Scientist: How does a nanobody grip a surface where greasy side chains lie among charged ones and strand backbone offers hydrogen bonds? The target is an Hsp20-type molecular chaperone from Salinarchaeum sp. Harcht-Bsk1.

Target sequence: MGQPSGIDEPTAAGQPSVVVPPIDVYETADEVLIHVDTPGFEEDEIELRADEQTLLVTAVREQEPEEGRSPLLLERPTHLERVVQIPPGADVEGAKATHDDGVCTVTIPKTESRRRRTIAFQ

Starting nanobody: QVQLQESGGGLVQPGGSLRLSCSASGSSSFIVRMGWYRQALGKQRELVANISYIGITNYIDSVKGRFTISRDNAKNMVYLQMNSLKPEDTAVYFCNAIAQSGPFGQNGEEYWGQGTQVTVSS

A model of the two together, with the target as the first chain:
Amino acid sequence: MGQPSGIDEPTAAGQPSVVVPPIDVYETADEVLIHVDTPGFEEDEIELRADEQTLLVTAVREQEPEEGRSPLLLERPTHLERVVQIPPGADVEGAKATHDDGVCTVTIPKTESRRRRTIAFQ
Amino acid sequence: QVQLQESGGGLVQPGGSLRLSCSASGSSSFIVRMGWYRQALGKQRELVANISYIGITNYIDSVKGRFTISRDNAKNMVYLQMNSLKPEDTAVYFCNAIAQSGPFGQNGEEYWGQGTQVTVSS
């Protein structure tokens, strides 16, 4: 599975550009589960916005010089941006998110209109 | 399919200004990145500037401080404000967009406009 836009060029100042993080999407009987790789980003650096059709994941951190060190190579991204299309029948109002081990997990319950019904012969 | 339409090109004197606009229309693809490329007579097409959905910009060195890229996400518009124009800025300017498609937004697709001529001459 490829990324939508691949890896962008560095900025003209040599800073890492926006990176599209990898994702996995799973579906269970009751939920849609979305994993987003966010290594090196703290929970408060990650923003999740959703509407009925899309989940936008953004992450921004500052890369400031630390006293006593000069950068020689900076390849780790400071900006992540990914859009995920949400399957129909998901109830975005009930979405929950966790962040653990560099992975952001968004869980979206399915609406009741997605329940299967048994159709009887007469 | 995304369709890109440029406007705002024209003839201007050195030191003058122009503002290019590009609108993206078409089916419901999410536009993760928009930008401008240019191609002068007898030269290869080159990036001028691009901007991510969250507003992270990148410029080639020769336009830094003179050109400003911006976008309006609600309207799927990108703009290039070109100030202090020089004869070497003369080129056809092309709008470019990277869009996400597919059931989860997993596909990345690149689109180009038809181009608009910018001519800087006395």

Colleague: It has to match both kinds of chemistry. The structures here are modelled, so every binding effect is a prediction rather than a measurement. Numbering is sequential along each chain, with no antibody scheme. Substitutions are always in the binder, and the residues they touch belong to the target. Each round is compared with the parent, the best design so far.

Scientist: What about F104I+G105F+Q106N in CDR3? Phe104 lies against target Val25 and Pro87 and pairs backbones with Gln85, while Gly105 and Gln106 only graze the target.

Colleague: The variant is predicted to bind worse, so the parent stays. No reliable pose emerges. Losing the ring at 104 may matter, but the substitutions can't be separated.

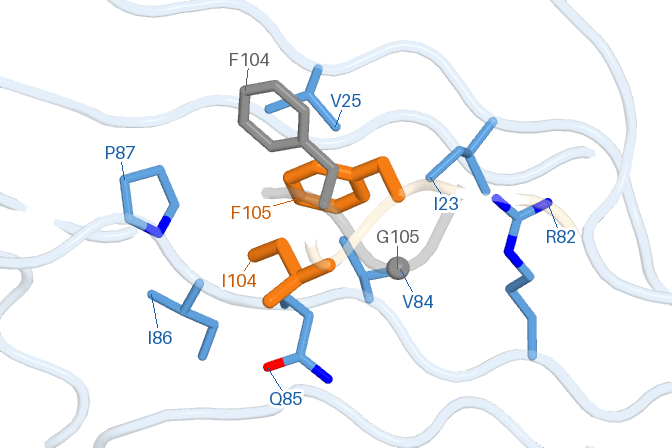
G105F and F104I on the earlier pose near target Val25, Gln85 and Pro87, with old side chains gray, new ones orange and target residues blue. In every panel, a dashed line is a polar contact in that particular model; a bond that most other predictions lack is treated as absent in the text.

Scientist: And I98L+G105F? Ile98, also in CDR3, has no steady contact, and Gly105 brushes target Arg82, Val83 and Gln85.

Colleague: Predicted affinity is about the same, and neither is kept. Phe105 packs against Val83 and Gln85 and bonds to Arg82 through its backbone, Leu98 grazes Val20, and the binder shifts so that its Ser52 hydrogen-bonds to target Glu81. These contacts don't explain the lack of gain.

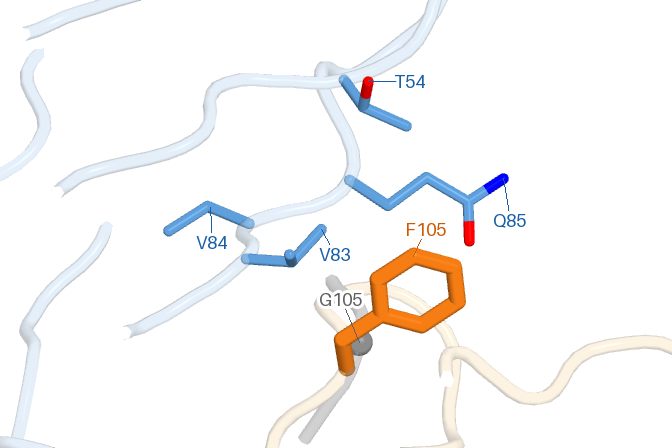
G105F beside target Thr54, Val83, Val84 and Gln85.

Scientist: What happens with I98L+Q106A+G108S? Of these CDR3 residues, only Gln106 touches the target, lightly, at Arg82.

Colleague: The modelled interface improves, and this becomes the parent. The new side chains only skim Val20 and Arg82, but the pose moves: binder Phe30 reaches Leu56, Val32 reaches Val20, and Ser52 bonds to Glu81. The benefit may be indirect, through the loop's shape.

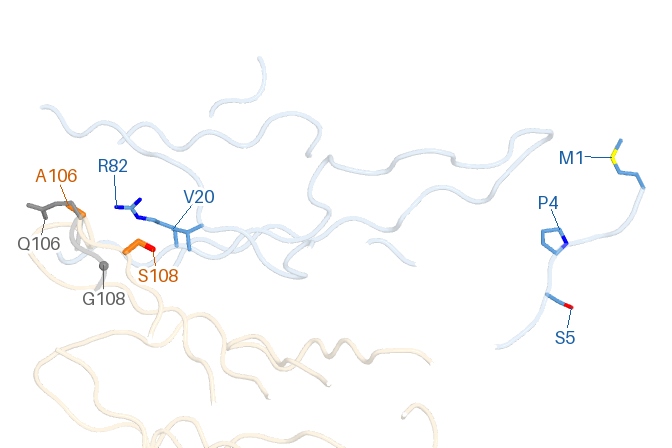
Q106A and G108S near target Val20 and Arg82.

Scientist: Take V32W+I56H. Val32 in CDR1 rests on target Val18 and Val20, and Ile56 in CDR2 on Val60 and His79.

Colleague: The pair is predicted to impair binding and is dropped. Trp32 adds contact with Glu81, but His56 loses Val60 and binder Gln100 stops packing against Val83. The bulky indole may displace the binder, or polar histidine may suit the valine poorly.

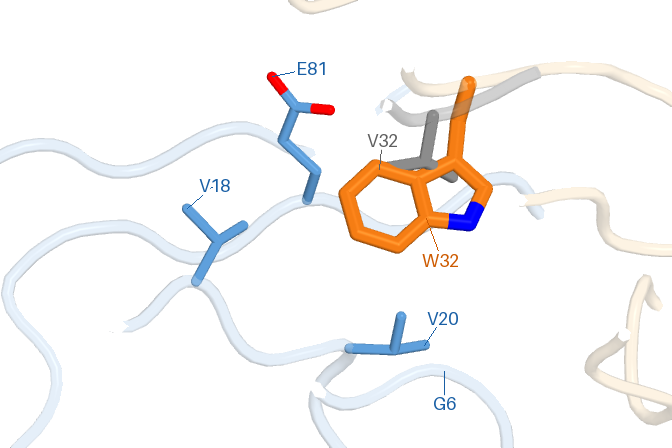
V32W with target Val18, Val20 and Glu81.

Scientist: How about F30M+Y53K? Phe30 in CDR1 covers target Leu56 and Val83. Tyr53 in CDR2 also touches Leu56, and its backbone bonds to Glu81.

Colleague: Predicted affinity is lower, so the parent holds. Lys53 keeps the tyrosine's contacts, but Met30 loses Leu56, and the shifted binder gives up packing at Val20 and Val60. Flexible chains probably cover this nonpolar patch less well than rings.

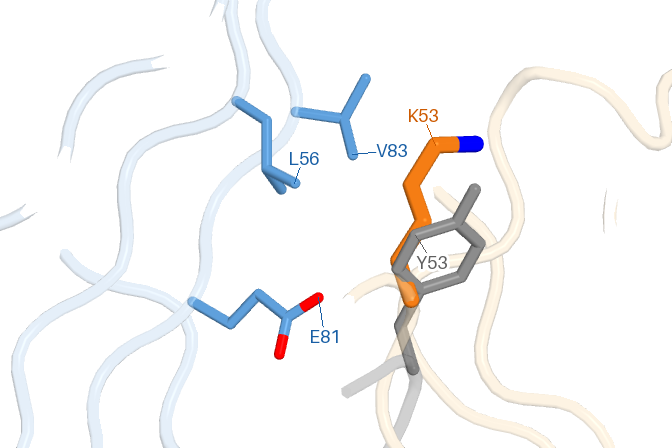
Y53K next to target Leu56, Glu81 and Val83.

Scientist: And R33L+F104V? Arg33 in CDR1 leans on target Val18. Phe104 now packs against Val25, Val84 and Pro87, with a backbone bond to Arg82.

Colleague: This one is less likely to bind, by the model, and is set aside. Leu33 still meets Val18, but Val104 retains only Val25, and packing at Val20 and Val60 goes too. Valine seems too short to span the ring's patch, though Leu33 may contribute.

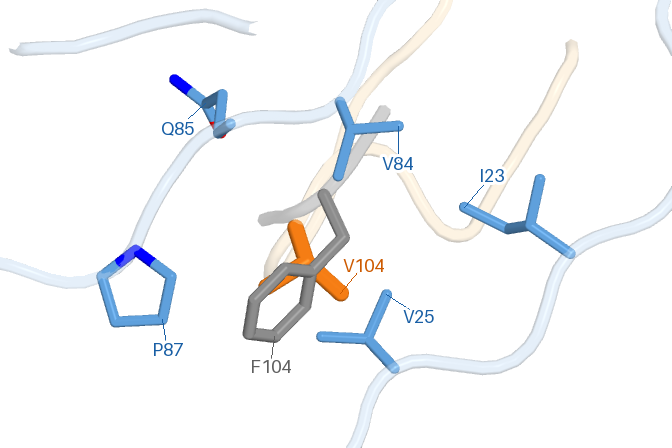
F104V near target Val25, Val84 and Pro87.

Scientist: What of Q100W+F104I? Gln100 in CDR3 lies along target Val20, Arg82 and Val83 and bonds to the Val83 backbone, while Phe104 covers that same patch.

Colleague: The modelled interface deteriorates sharply, with no dependable pose, and both are discarded. Tryptophan probably can't reproduce the amide's hydrogen bond in that space, and the ring at 104 is lost as well.

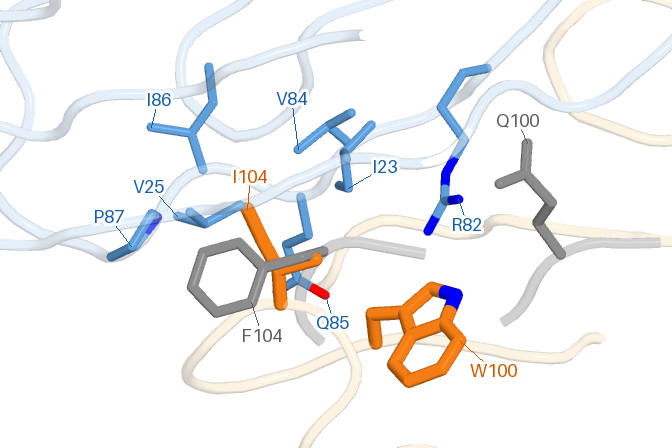
F104I and Q100W with target Val25, Arg82, Gln85 and Pro87.

Scientist: Then Y53F+F104H? Tyr53 still touches target Leu56 and Glu81, and Phe104 has Val25, Val84, Pro87 and Arg82.

Colleague: It is predicted to bind worse, leaving the parent in place. Phe53 keeps Leu56 but loses the backbone bond to Glu81. His104 gains a bond to the Gln85 backbone while giving up Val84 and Pro87, and framework Leu47 meets target Gln15. The gains apparently don't repay the losses.

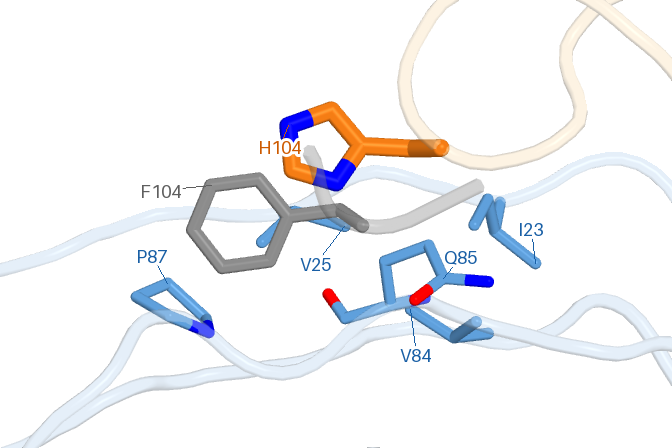
F104H beside target Val25, Val84, Gln85 and Pro87.

Scientist: In CDR2, what does S52L+I56G do? Ser52 touches target Val18 and bonds to Glu81, and Ile56 packs against Val60 and His79.

Colleague: Predicted affinity is far lower, so neither stays. The model finds no convincing pose. Leucine has no hydroxyl for the carboxylate and glycine has no side chain to pack, so either could be costly.

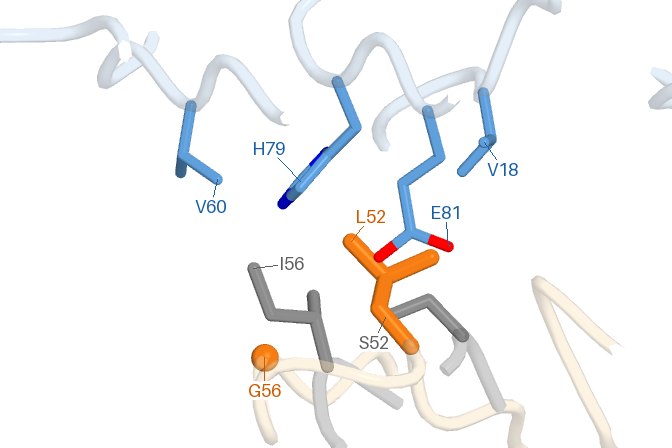
S52L and I56G with target Val18, Val60, His79 and Glu81.

Scientist: How does V32L+G105F fare? Val32 sits on target Val18 and Val20, and Gly105 offers just a backbone bond to Arg82.

Colleague: Together they are predicted to improve binding, and both join the parent. Phe105 keeps that bond and adds packing against Val83 and Gln85, while Leu32 moves to Glu81. Binder Phe104 trades Arg82 and Val84 for a backbone bond to Gln85, and Phe30 leaves Leu56. Covering the strand with a ring plausibly helps, but G105F brought no gain earlier, so it may need these neighbors.

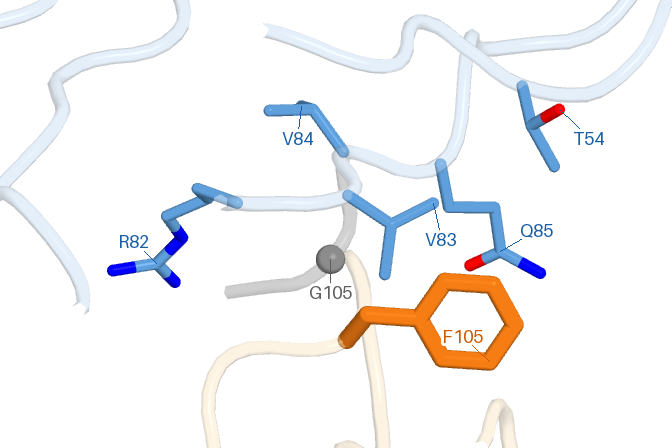
G105F near target Arg82, Val83 and Gln85.

Scientist: What about S52L+Q100Y+F104R? Ser52 bonds to target Glu81 and Gln100 to the Val83 backbone, while Phe104 touches Val25, Pro87 and Gln85.

Colleague: The variant is much less likely to bind, by the model, and goes no further. No pose is trustworthy. Polar anchors are replaced and a charge arrives at a nonpolar patch, and any of these could be responsible.

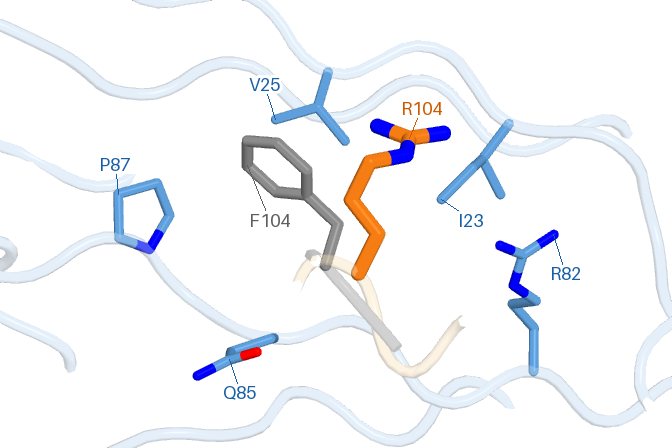
F104R with target Val25, Gln85 and Pro87.

Scientist: And Y59V+F105E? Tyr59 in CDR2 has no steady contact. Phe105 lies on target Val83 and Gln85, its backbone bonded to Arg82.

Colleague: They are predicted to impair binding severely, and the parent stands. Again no clear pose forms. A carboxylate against Val83 would probably shed water with little in return, although Tyr59 might also support the binder's fold.

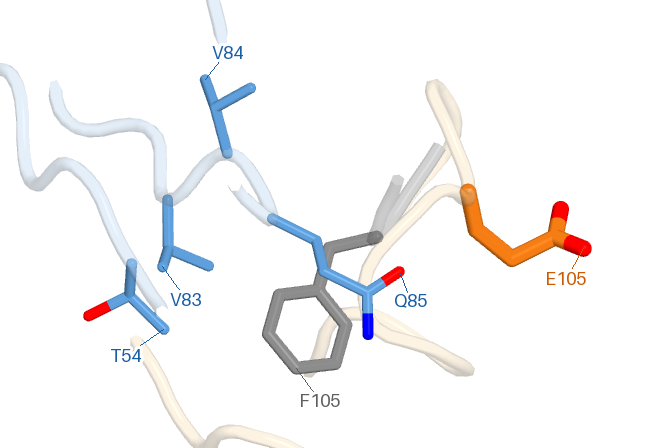
F105E laid onto the earlier pose near target Thr54, Val83 and Gln85.

Scientist: Consider S28N+E110D. Ser28 in CDR1 makes no lasting contact, and Glu110 in CDR3 sits near the like charge of target Asp8.

Colleague: Predicted affinity is higher, and both are carried forward. The shorter Asp110 no longer lies close to Asp8, which may ease repulsion, and Asn28 grazes Gln85. Binder Ile54 gains His79, while Phe104 stops packing against Val25 and Pro87, so that packing seems dispensable here.

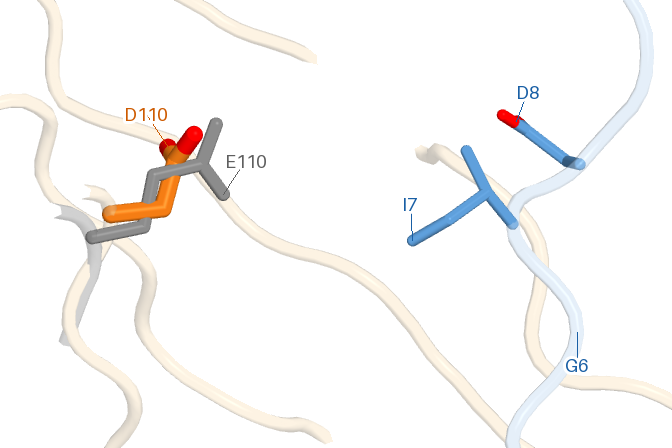
E110D near target Gly6, Ile7 and Asp8.

Scientist: What follows from S52Y+I54V? Ser52 bonds to target Glu81. Ile54, also in CDR2, packs against Thr58 and His79, with its backbone bonded to Glu81.

Colleague: The design is predicted to bind far worse and isn't retained. Both new residues press against Glu81 without those hydrogen bonds. Binder Phe104 regains Val25 and Pro87, but Arg33 loses Val18, Asn50 loses Ser17, and Ile56 loses Val60. Tyrosine probably crowds a spot sized for serine.

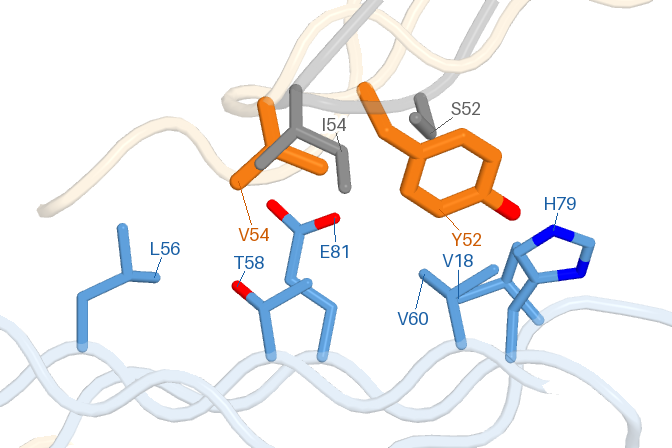
I54V and S52Y with target Val18, Thr58, His79 and Glu81.

Scientist: How about F30V+L32K+S108L? Phe30 touches target Val83, Leu32 touches Glu81, and Ser108 skims Val20.

Colleague: The modelled interface deteriorates badly, with no credible pose, so all are dropped. Lysine might seem a partner for Glu81, but any attraction apparently fails to offset the combined changes in size and charge.

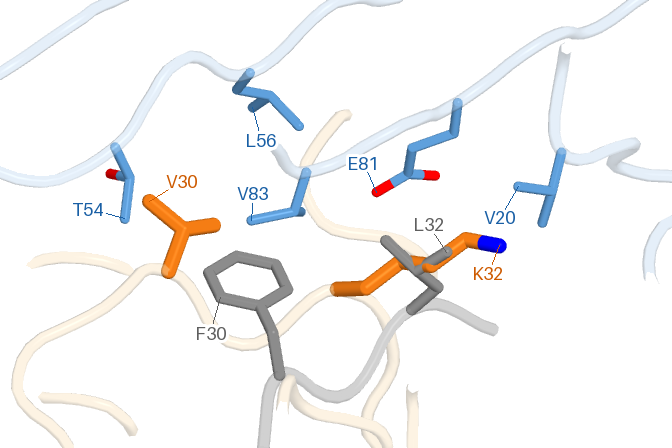
L32K and F30V near target Leu56, Glu81 and Val83.

Scientist: And F104Y+N107T? Phe104 now makes only a backbone bond to target Gln85, and Asn107 in CDR3 has no steady partner.

Colleague: Predicted affinity is essentially unchanged, and the parent remains. Tyr104 keeps the bond and Thr107 stays free. As the pose shifts, binder Asn58 engages Pro16 while Asn50 releases Ser17, perhaps an even trade.

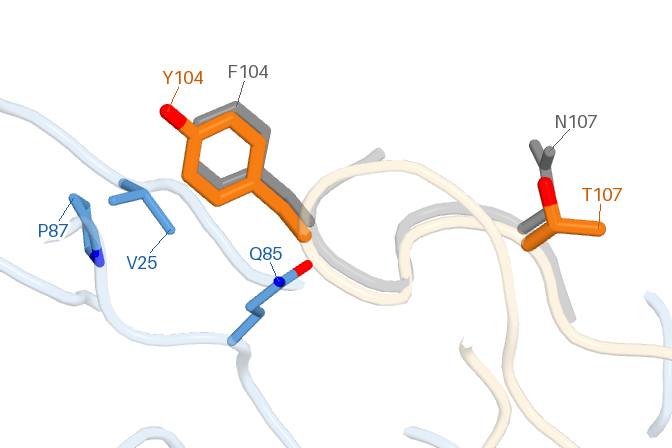
F104Y and N107T near target Val25, Gln85 and Pro87.

Scientist: Which design comes out best overall?

Colleague: The one carrying S28N+V32L+I98L+G105F+Q106A+G108S+E110D. It is predicted to bind far better than the start, though its modelled interface is only moderately certain.

Final sequence: QVQLQESGGGLVQPGGSLRLSCSASGSNSFILRMGWYRQALGKQRELVANISYIGITNYIDSVKGRFTISRDNAKNMVYLQMNSLKPEDTAVYFCNALAQSGPFFANSEDYWGQGTQVTVSS

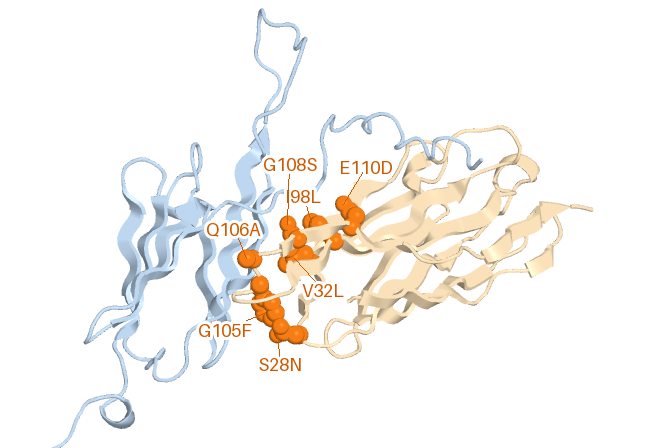
The final complex, with the target pale blue, the binder pale orange and side chains that differ from the start as orange spheres.

Scientist: So what does this target want from a binder?

Colleague: The predictions favor hydrogen bonds along the target strand from Glu81 to Gln85, flanked by nonpolar packing. On the binder, that means a small hydroxyl at 52 and the backbones of Tyr53 and Ile54 facing Glu81, plus glutamine at 100 for the Val83 backbone. They favor rings at 30 and 105 over Val83, tyrosine at 53 over Leu56, leucine at 32, and isoleucines at 54 and 56 against Thr58, Val60 and His79. Position 104 does best with phenylalanine or tyrosine, although its final contact is through the backbone.

The predictions argue against bulk at 52 or 100, charges on the nonpolar patches, and a long acidic side chain near target Asp8. Since substitutions always came in groups, each single-position preference remains an inference.